A tryptophan on a loop, with two leucines and a phenylalanine just before it, gives this target its most distinctive feature: a greasy, aromatic patch where a small protein can settle. The target is a YceI family protein from Leptospira idonii, and the binder is a minibinder of 63 residues.

The target sequence, possibly one domain of the protein: MSKRRSRMIHWIRFISLSFFSMSFVFSLSASEVLQKEISFFVDHPATDVVGICGDITHSPIQIKSTLKGYVLTKPFSVEVPLSQIKSGDNGRDDHIRQILGAPEISSVEATIDSVTLSGTGYSAQGKLKIKGVVKEFQAALSVTPQDKDVIQVQGKTTVLFSDYSLENPSLLFWKAKDQIEVRFLFLIRAK

The starting binder: MSEAYKEFDEFLKRLLSLSKKEKKESMTQAQERFREKYADDEELREALDELFYKAFWIFGVTN

The tryptophan is W174 of the target, and the run before it is L171, L172 and F173. Beside this loop lie a more polar helix carrying N90, R92 and H95, the loop residue D89, and an edge formed by H44, P45, A46 and T47.

The binder meets all this with two of its three helices and its tail. In helix 1, Y5, F8, D9, L12, K13 and L16 face the greasy loop. In helix 3, L51 to F59 run from that loop across to the target's helix. The tail, T62 and N63, bonds around the target's D89.

The structures here are modelled, and every change in binding is a prediction, not a measurement. Each trial starts from the parent sequence, meaning the best design so far.

## Trial 1

The swaps are M1->L, Y53->F and A55->G. In the parent sequence, M1 packs against the target's F173 from the binder's first loop. Y53, in helix 3, hydrogen-bonds to the target's H95, and A55 only brushes the target's L171.

The predicted effect is neutral: the variant ranks about level, and the parent sequence stays as it is.

L1 has no steady contact with the target. F53 now lies against H95 without the hydrogen bond, G55 still only grazes L171, and the binder's W57 gains contact with the target's I99. Phenylalanine lacks tyrosine's hydroxyl, which probably explains the missing bond; the new nonpolar contacts may make up for it.

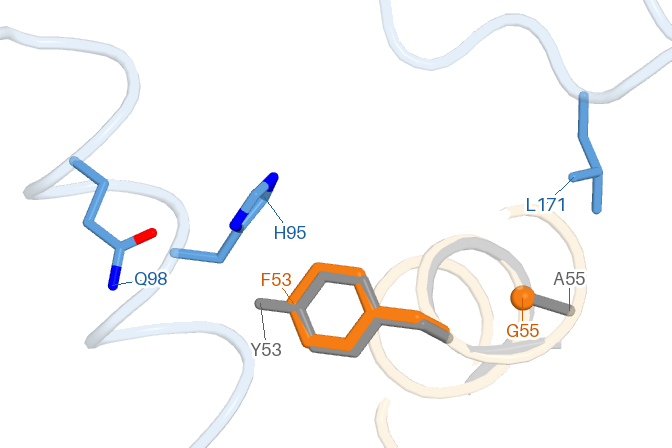
Binder swaps Y53->F and A55->G near the target's H95, Q98 and L171, with old side chains in gray, new ones in orange and target residues in blue. The close-ups each come from a single predicted structure, whose polar contacts are dashed; a bond that most other predictions lack is treated as absent in the text.

## Trial 2

The swaps are L16->V, K54->H and I58->F. L16, in helix 1, packs on the target's A46 and W174. K54, in helix 3, forms a salt bridge with the target's E167, hydrogen-bonds through its side chain to the backbone of N168 and S170, and lies on P169 and L171. I58 packs on the target's H44, P169 and L171, while its own backbone hydrogen-bonds to R92.

The three together are predicted to diminish binding, so none is kept.

V16 holds both of its predecessor's contacts. H54 keeps only a light touch on L171. F58 reaches the target's A46 and T47 but leaves P169, and the binder's Y53 loses its bond to H95. Phenylalanine is bulkier than isoleucine, and that may disturb a fitted spot, though the trial cannot isolate it.

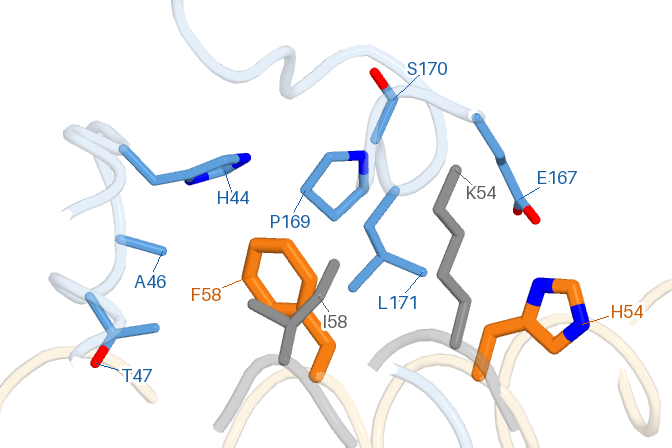
Binder swaps I58->F and K54->H, with the target's H44, A46, T47, E167, P169, S170 and L171.

## Trial 3

The swaps are F59->W and G60->L. F59, near the end of helix 3, packs on the target's A46. G60, in the loop that follows, sits close to the target's D89 and R92 with little real contact.

This variant ranks far worse than the parent sequence, which carries on unchanged.

The model finds no reliable placement for either new side chain, so there are no new contacts to interpret. Glycine has almost no side chain, so a leucine there may simply crowd the turn.

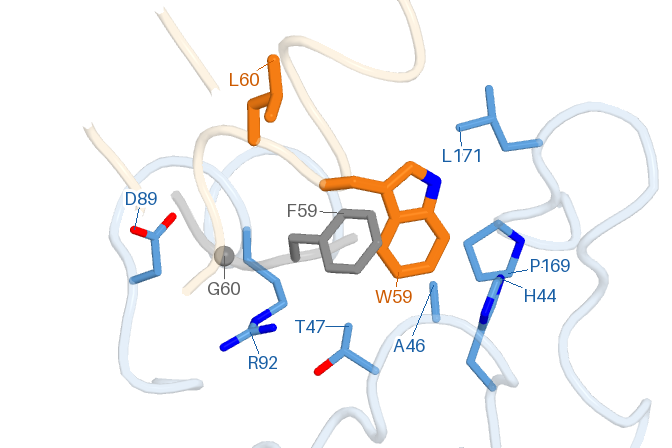
Binder swaps F59->W and G60->L, with the target's H44, A46, T47, D89, R92, P169 and L171.

## Trial 4

The swaps are Y5->F, K13->I and T62->S. Y5 packs on the target's L172 and K13 on W174, both from helix 1. T62, in the tail, hydrogen-bonds to the target's D89 through both backbone and side chain, bonds through its side chain to the backbone of G91, and packs on D89 and G91.

Affinity is expected to be reduced, and the parent sequence stands.

F5 and I13 keep the same packing partners. S62 keeps all of the hydrogen bonds and gives up the packing, while the backbone of the binder's W57 gains a bond to the target's R92. Contacts this similar do not explain the drop, and the trial does not say which swap is responsible.

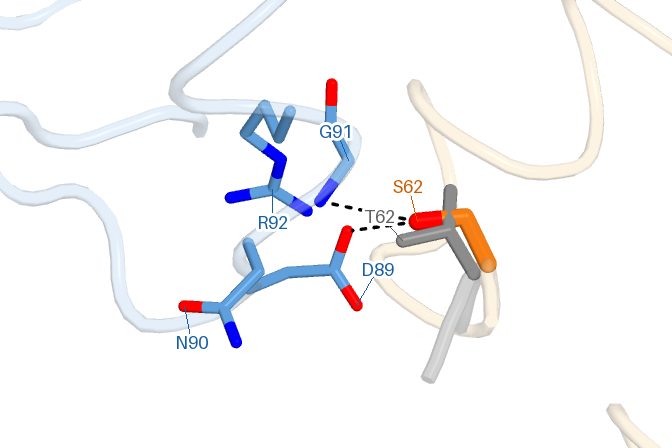
Binder swap T62->S, with the target's D89, N90, G91 and R92.

## Trial 5

The swaps are F8->L and L12->M, both in helix 1. F8 packs on the target's L171, and L12 on L171 and W174.

The variant ranks about the same as the parent sequence, which is retained.

L8 moves its packing to the target's L172. M12 keeps L171 and W174 and adds L172, while the binder's L51 loses its own contact with L172. Each swap trades one nonpolar side chain for another, which probably explains why so little changes.

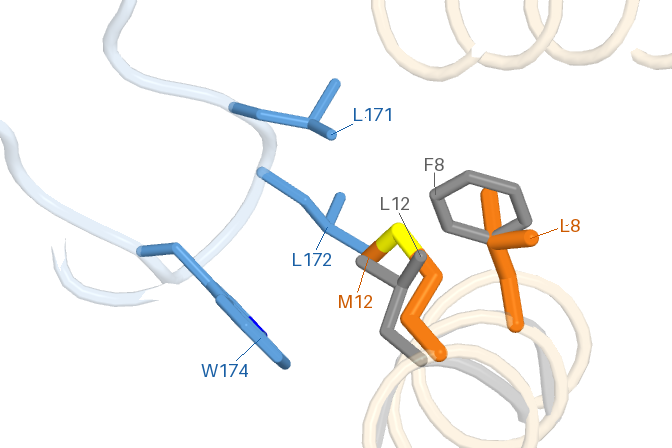
Binder swaps L12->M and F8->L, with the target's L171, L172 and W174.

## Trial 6

The swaps are Y5->H, K54->A and F59->N. In the parent sequence, Y5 packs on the target's L172. K54 has its salt bridge to E167, its bonds to the backbone of N168 and S170, and its packing on P169 and L171. F59 rests on A46.

Binding is predicted to fall sharply, and all three swaps are dropped.

None of the new side chains has a dependable modelled position. Asparagine is polar and may suit the nonpolar A46 poorly, but with three changes at once that is only one candidate.

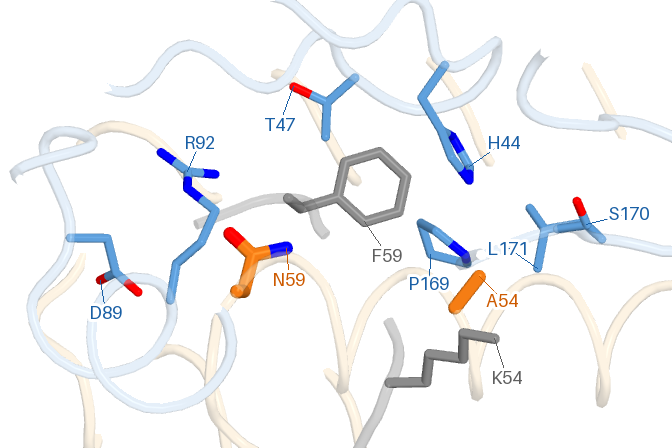
Binder swaps K54->A and F59->N, with the target's H44, T47, D89, R92, P169, S170 and L171.

## Trial 7

The swaps are D9->R, L51->A and F59->V. D9 packs on the target's F173 and hydrogen-bonds to W174. L51, in helix 3, packs on L172, and F59 packs on A46.

The predicted effect is negative, and the parent sequence remains.

R9 still lies on F173 but has no bond to W174. A51 merely grazes L171, and V59 contacts W174 instead of A46. Around them the packing reshuffles: the binder's F8 and L12 gain contacts on the greasy loop, while M1, K13 and I58 each lose one. Alanine is much smaller than leucine, so position 51 may now cover too little of the nonpolar surface.

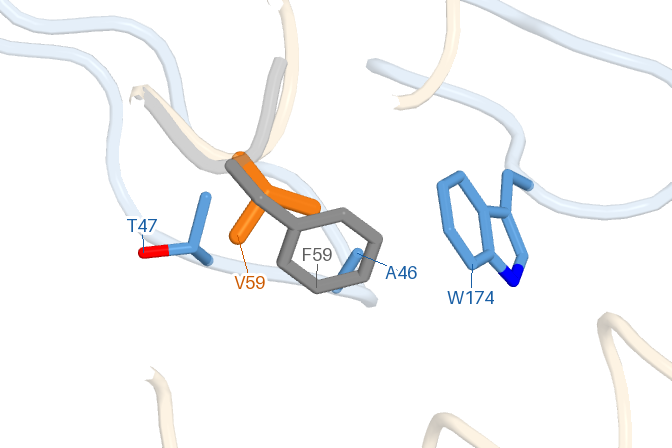
Binder swap F59->V, with the target's A46, T47 and W174.

## Trial 8

The swaps are L12->N and K54->M. L12 packs on the target's L171 and W174. K54 still has its salt bridge to E167, its bonds to the backbone of N168 and S170, and its contacts with P169 and L171.

The pair ranks worse, and neither swap is carried forward.

N12 keeps W174 but loses L171. M54 makes only slight contact with S170 and L171. Asparagine's polar side chain is likely a poor match for a leucine, though the change at 54 may contribute too.

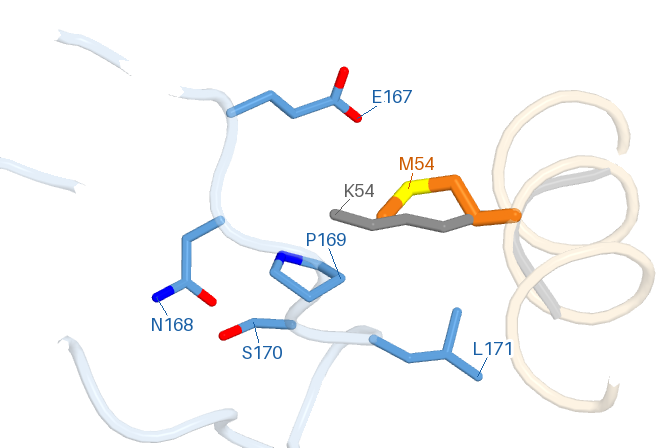
Binder swap K54->M, with the target's E167, N168, P169, S170 and L171.

## Trial 9

The swaps are L16->K, K54->D and T62->S. L16 packs on the target's A46 and W174. K54 makes the salt bridge, backbone bonds and packing described above. T62 bonds to D89 and to the backbone of G91, and packs on both residues.

This combination is predicted to boost binding. All three swaps are carried forward into a new parent sequence.

K16 stays packed on W174, and its side chain gains a hydrogen bond to the backbone of the target's P45. D54 gives up the salt bridge and barely meets S170 and L171. S62 keeps its hydrogen bonds without the packing. Elsewhere in the binder, A55 now packs on L171, D9 no longer packs on F173, and W57 loses a bond to H95. Lysine pairs a long nonpolar chain with a charged end, so it can plausibly do both jobs at position 16; the trial does not separate its share from the others.

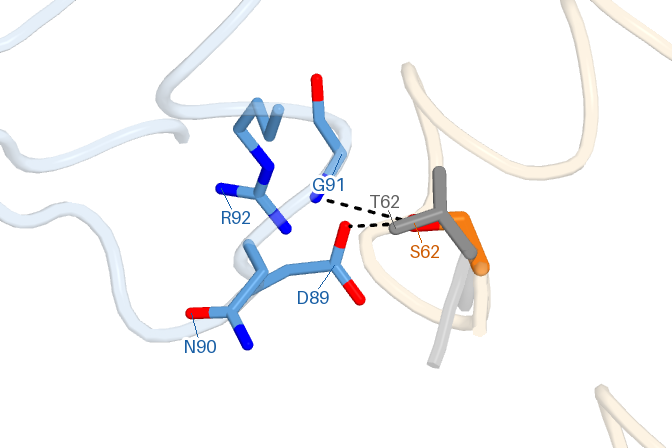
Binder swap T62->S, with the target's D89, N90, G91 and R92.

## Trial 10

The swaps are Y5->E and D9->M, both in helix 1. Y5 packs on the target's L172. D9, in the new parent sequence, has just its hydrogen bond to W174.

The variant ranks better again, and both swaps join the parent sequence.

E5 still packs on L172. M9 gives up the hydrogen bond and packs across L172, F173 and W174. Methionine is nonpolar and flexible, a natural match for that greasy surface, and this is the likelier source of the gain, although the two swaps were not tested apart.

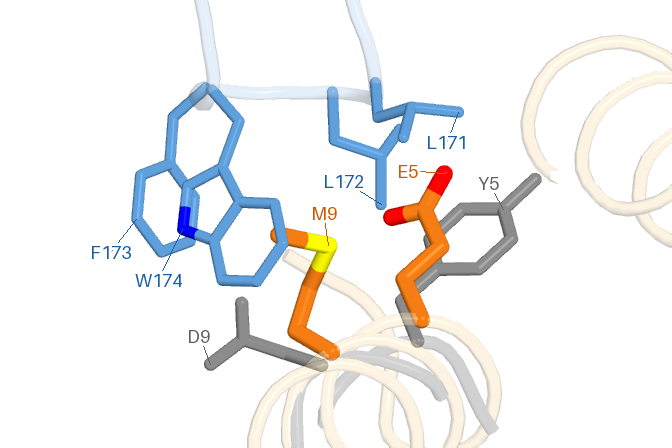
Binder swaps D9->M and Y5->E, with the target's L171, L172, F173 and W174.

## Trial 11

The swaps are Y53->F and V61->A. Y53 now both hydrogen-bonds to the target's H95 and packs on it. V61, in the tail loop, only skims D89.

A large loss of affinity is expected, and the parent sequence is kept.

F53 has no lasting contact with the target, and A61 skims D89 as before. The binder's N63 also loses its packing on D89 and its side-chain bond to the backbone of N90. Without a hydroxyl, phenylalanine cannot replace tyrosine's bond to H95. That may be part of the cost, but the same swap sat in the evenly ranked Trial 1, so it is unlikely to be the whole story.

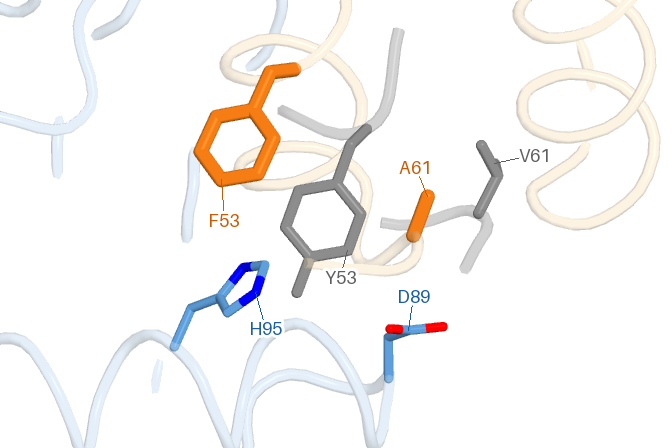
Binder swaps Y53->F and V61->A, with the target's D89 and H95.

## Trial 12

The swaps are M9->F, L51->F and F59->L. M9 packs on the target's L172, F173 and W174, L51 on L172, and F59 on A46.

The predicted effect is strongly negative, and nothing is carried forward.

Yet F9 touches the same three residues as M9, F51 adds L171 to L172, and L59 adds T47 to A46. The contacts hold or widen, so they do not explain the result.

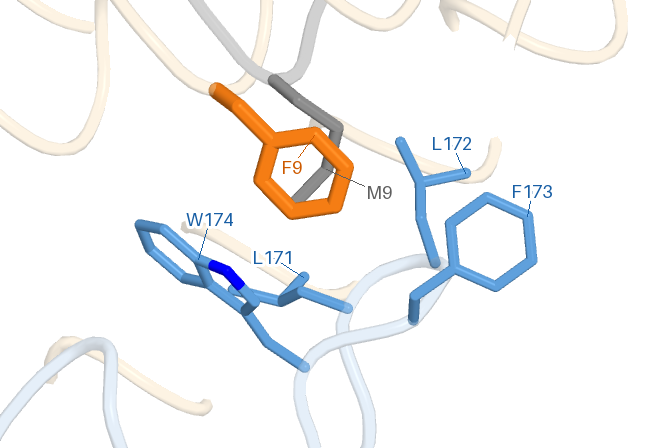
Binder swap M9->F, with the target's L171, L172, F173 and W174.

## Trial 13

The swaps are F8->I, I58->Y and V61->Y. F8 now has only a faint contact with the target's L172. I58 packs on H44, P169 and L171, with its backbone bonded to R92, and V61 skims D89.

The trio ranks far below the parent sequence, which does not change.

No new side chain can be placed with confidence. Tyrosine is larger and more polar than isoleucine, so it may fit badly at 58, but the other two swaps could matter as well.

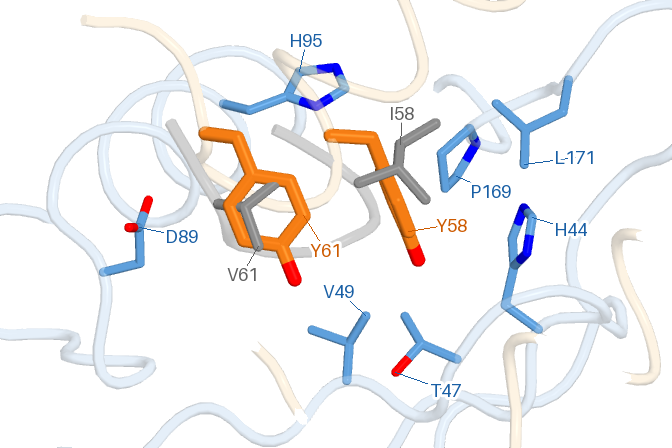
Binder swaps I58->Y and V61->Y, with the target's H44, T47, V49, D89, H95, P169 and L171.

## Trial 14

The swaps are F59->Y and G60->S. F59 packs on the target's A46, and G60 lies near D89 and R92 with minimal contact.

Together they are predicted to weaken binding severely, and the parent sequence holds.

Y59 touches both A46 and T47, and S60 packs on D89 and hydrogen-bonds to R92. Meanwhile, the binder's K16 loses its bond to the backbone of P45. That loss may be part of the cost, but the contacts alone do not account for so large a drop.

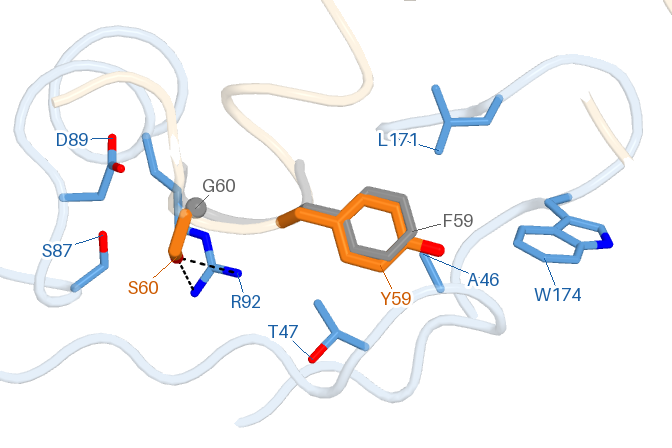
Binder swaps F59->Y and G60->S, with the target's A46, T47, S87, D89, R92, L171 and W174.

## Trial 15

The swaps are Y53->F, F59->Y and G60->V. Y53 bonds to and packs on the target's H95, F59 packs on A46, and G60 sits lightly by D89 and R92.

This variant ranks far worse, and the parent sequence survives intact.

The model gives none of the three a trustworthy position. Valine puts branched bulk where glycine has nearly none, a plausible source of strain.

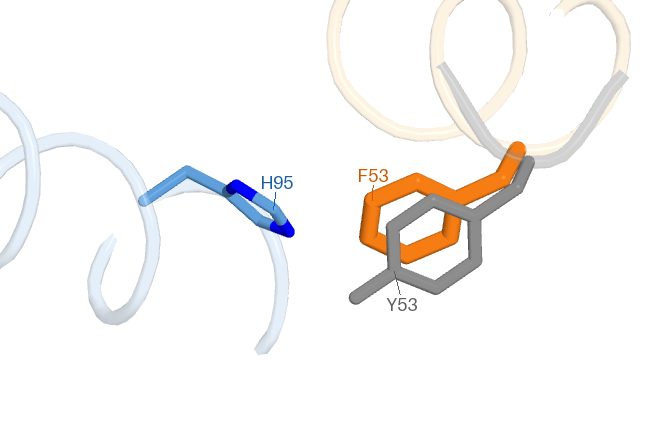
Binder swap Y53->F, laid onto the earlier design's pose, with the target's H95.

## Where the design ends

The best design is the parent sequence from Trial 10. It differs from the start by Y5->E, D9->M, L16->K, K54->D and T62->S, and is predicted to bind far better than the start.

The final binder: MSEAEKEFMEFLKRLKSLSKKEKKESMTQAQERFREKYADDEELREALDELFYDAFWIFGVSN

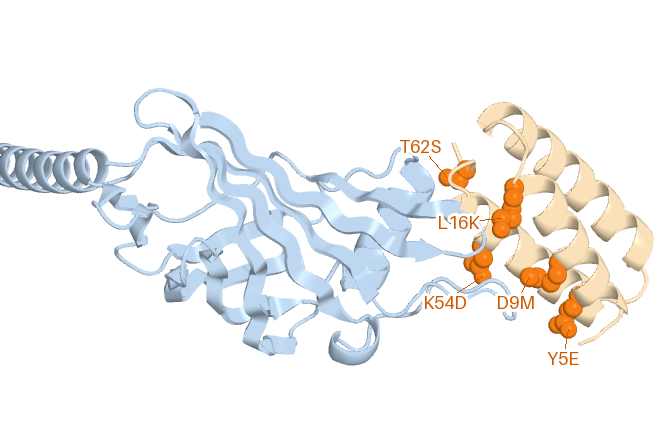
The whole final complex, with the target in pale blue, the binder in pale orange and the side chains that differ from the start as orange spheres.

## What this target wants from a binder

The predictions favor a mostly nonpolar helix 1 against the target's L171, L172, F173 and W174. Methionine at 9 and leucine at 12 suit that surface. Methionine at 12 seems tolerable, while asparagine there appears in a weaker variant. Position 5 accepts glutamate at the edge of the patch. Lysine at 16 can pack on W174 and also bond to the backbone of P45.

In helix 3, the predictions favor keeping L51, I58 and F59. Every variant that changes one of them ranks lower, whether the new side chain is larger or smaller, though always alongside other swaps. Y53 is best kept for H95, with some doubt, since its loss was once neutral. At 54, the salt bridge to E167 looks dispensable: aspartate sits in the best design without it.

Around D89 and G91, the tail wants small hydrogen-bonding residues, with serine at 62 and asparagine at 63. G60 is best left as glycine; leucine, serine and valine all appear in variants that fall far behind, each time with a change at F59. The broader caution is that added contacts do not guarantee a better prediction, as Trials 12 and 14 show.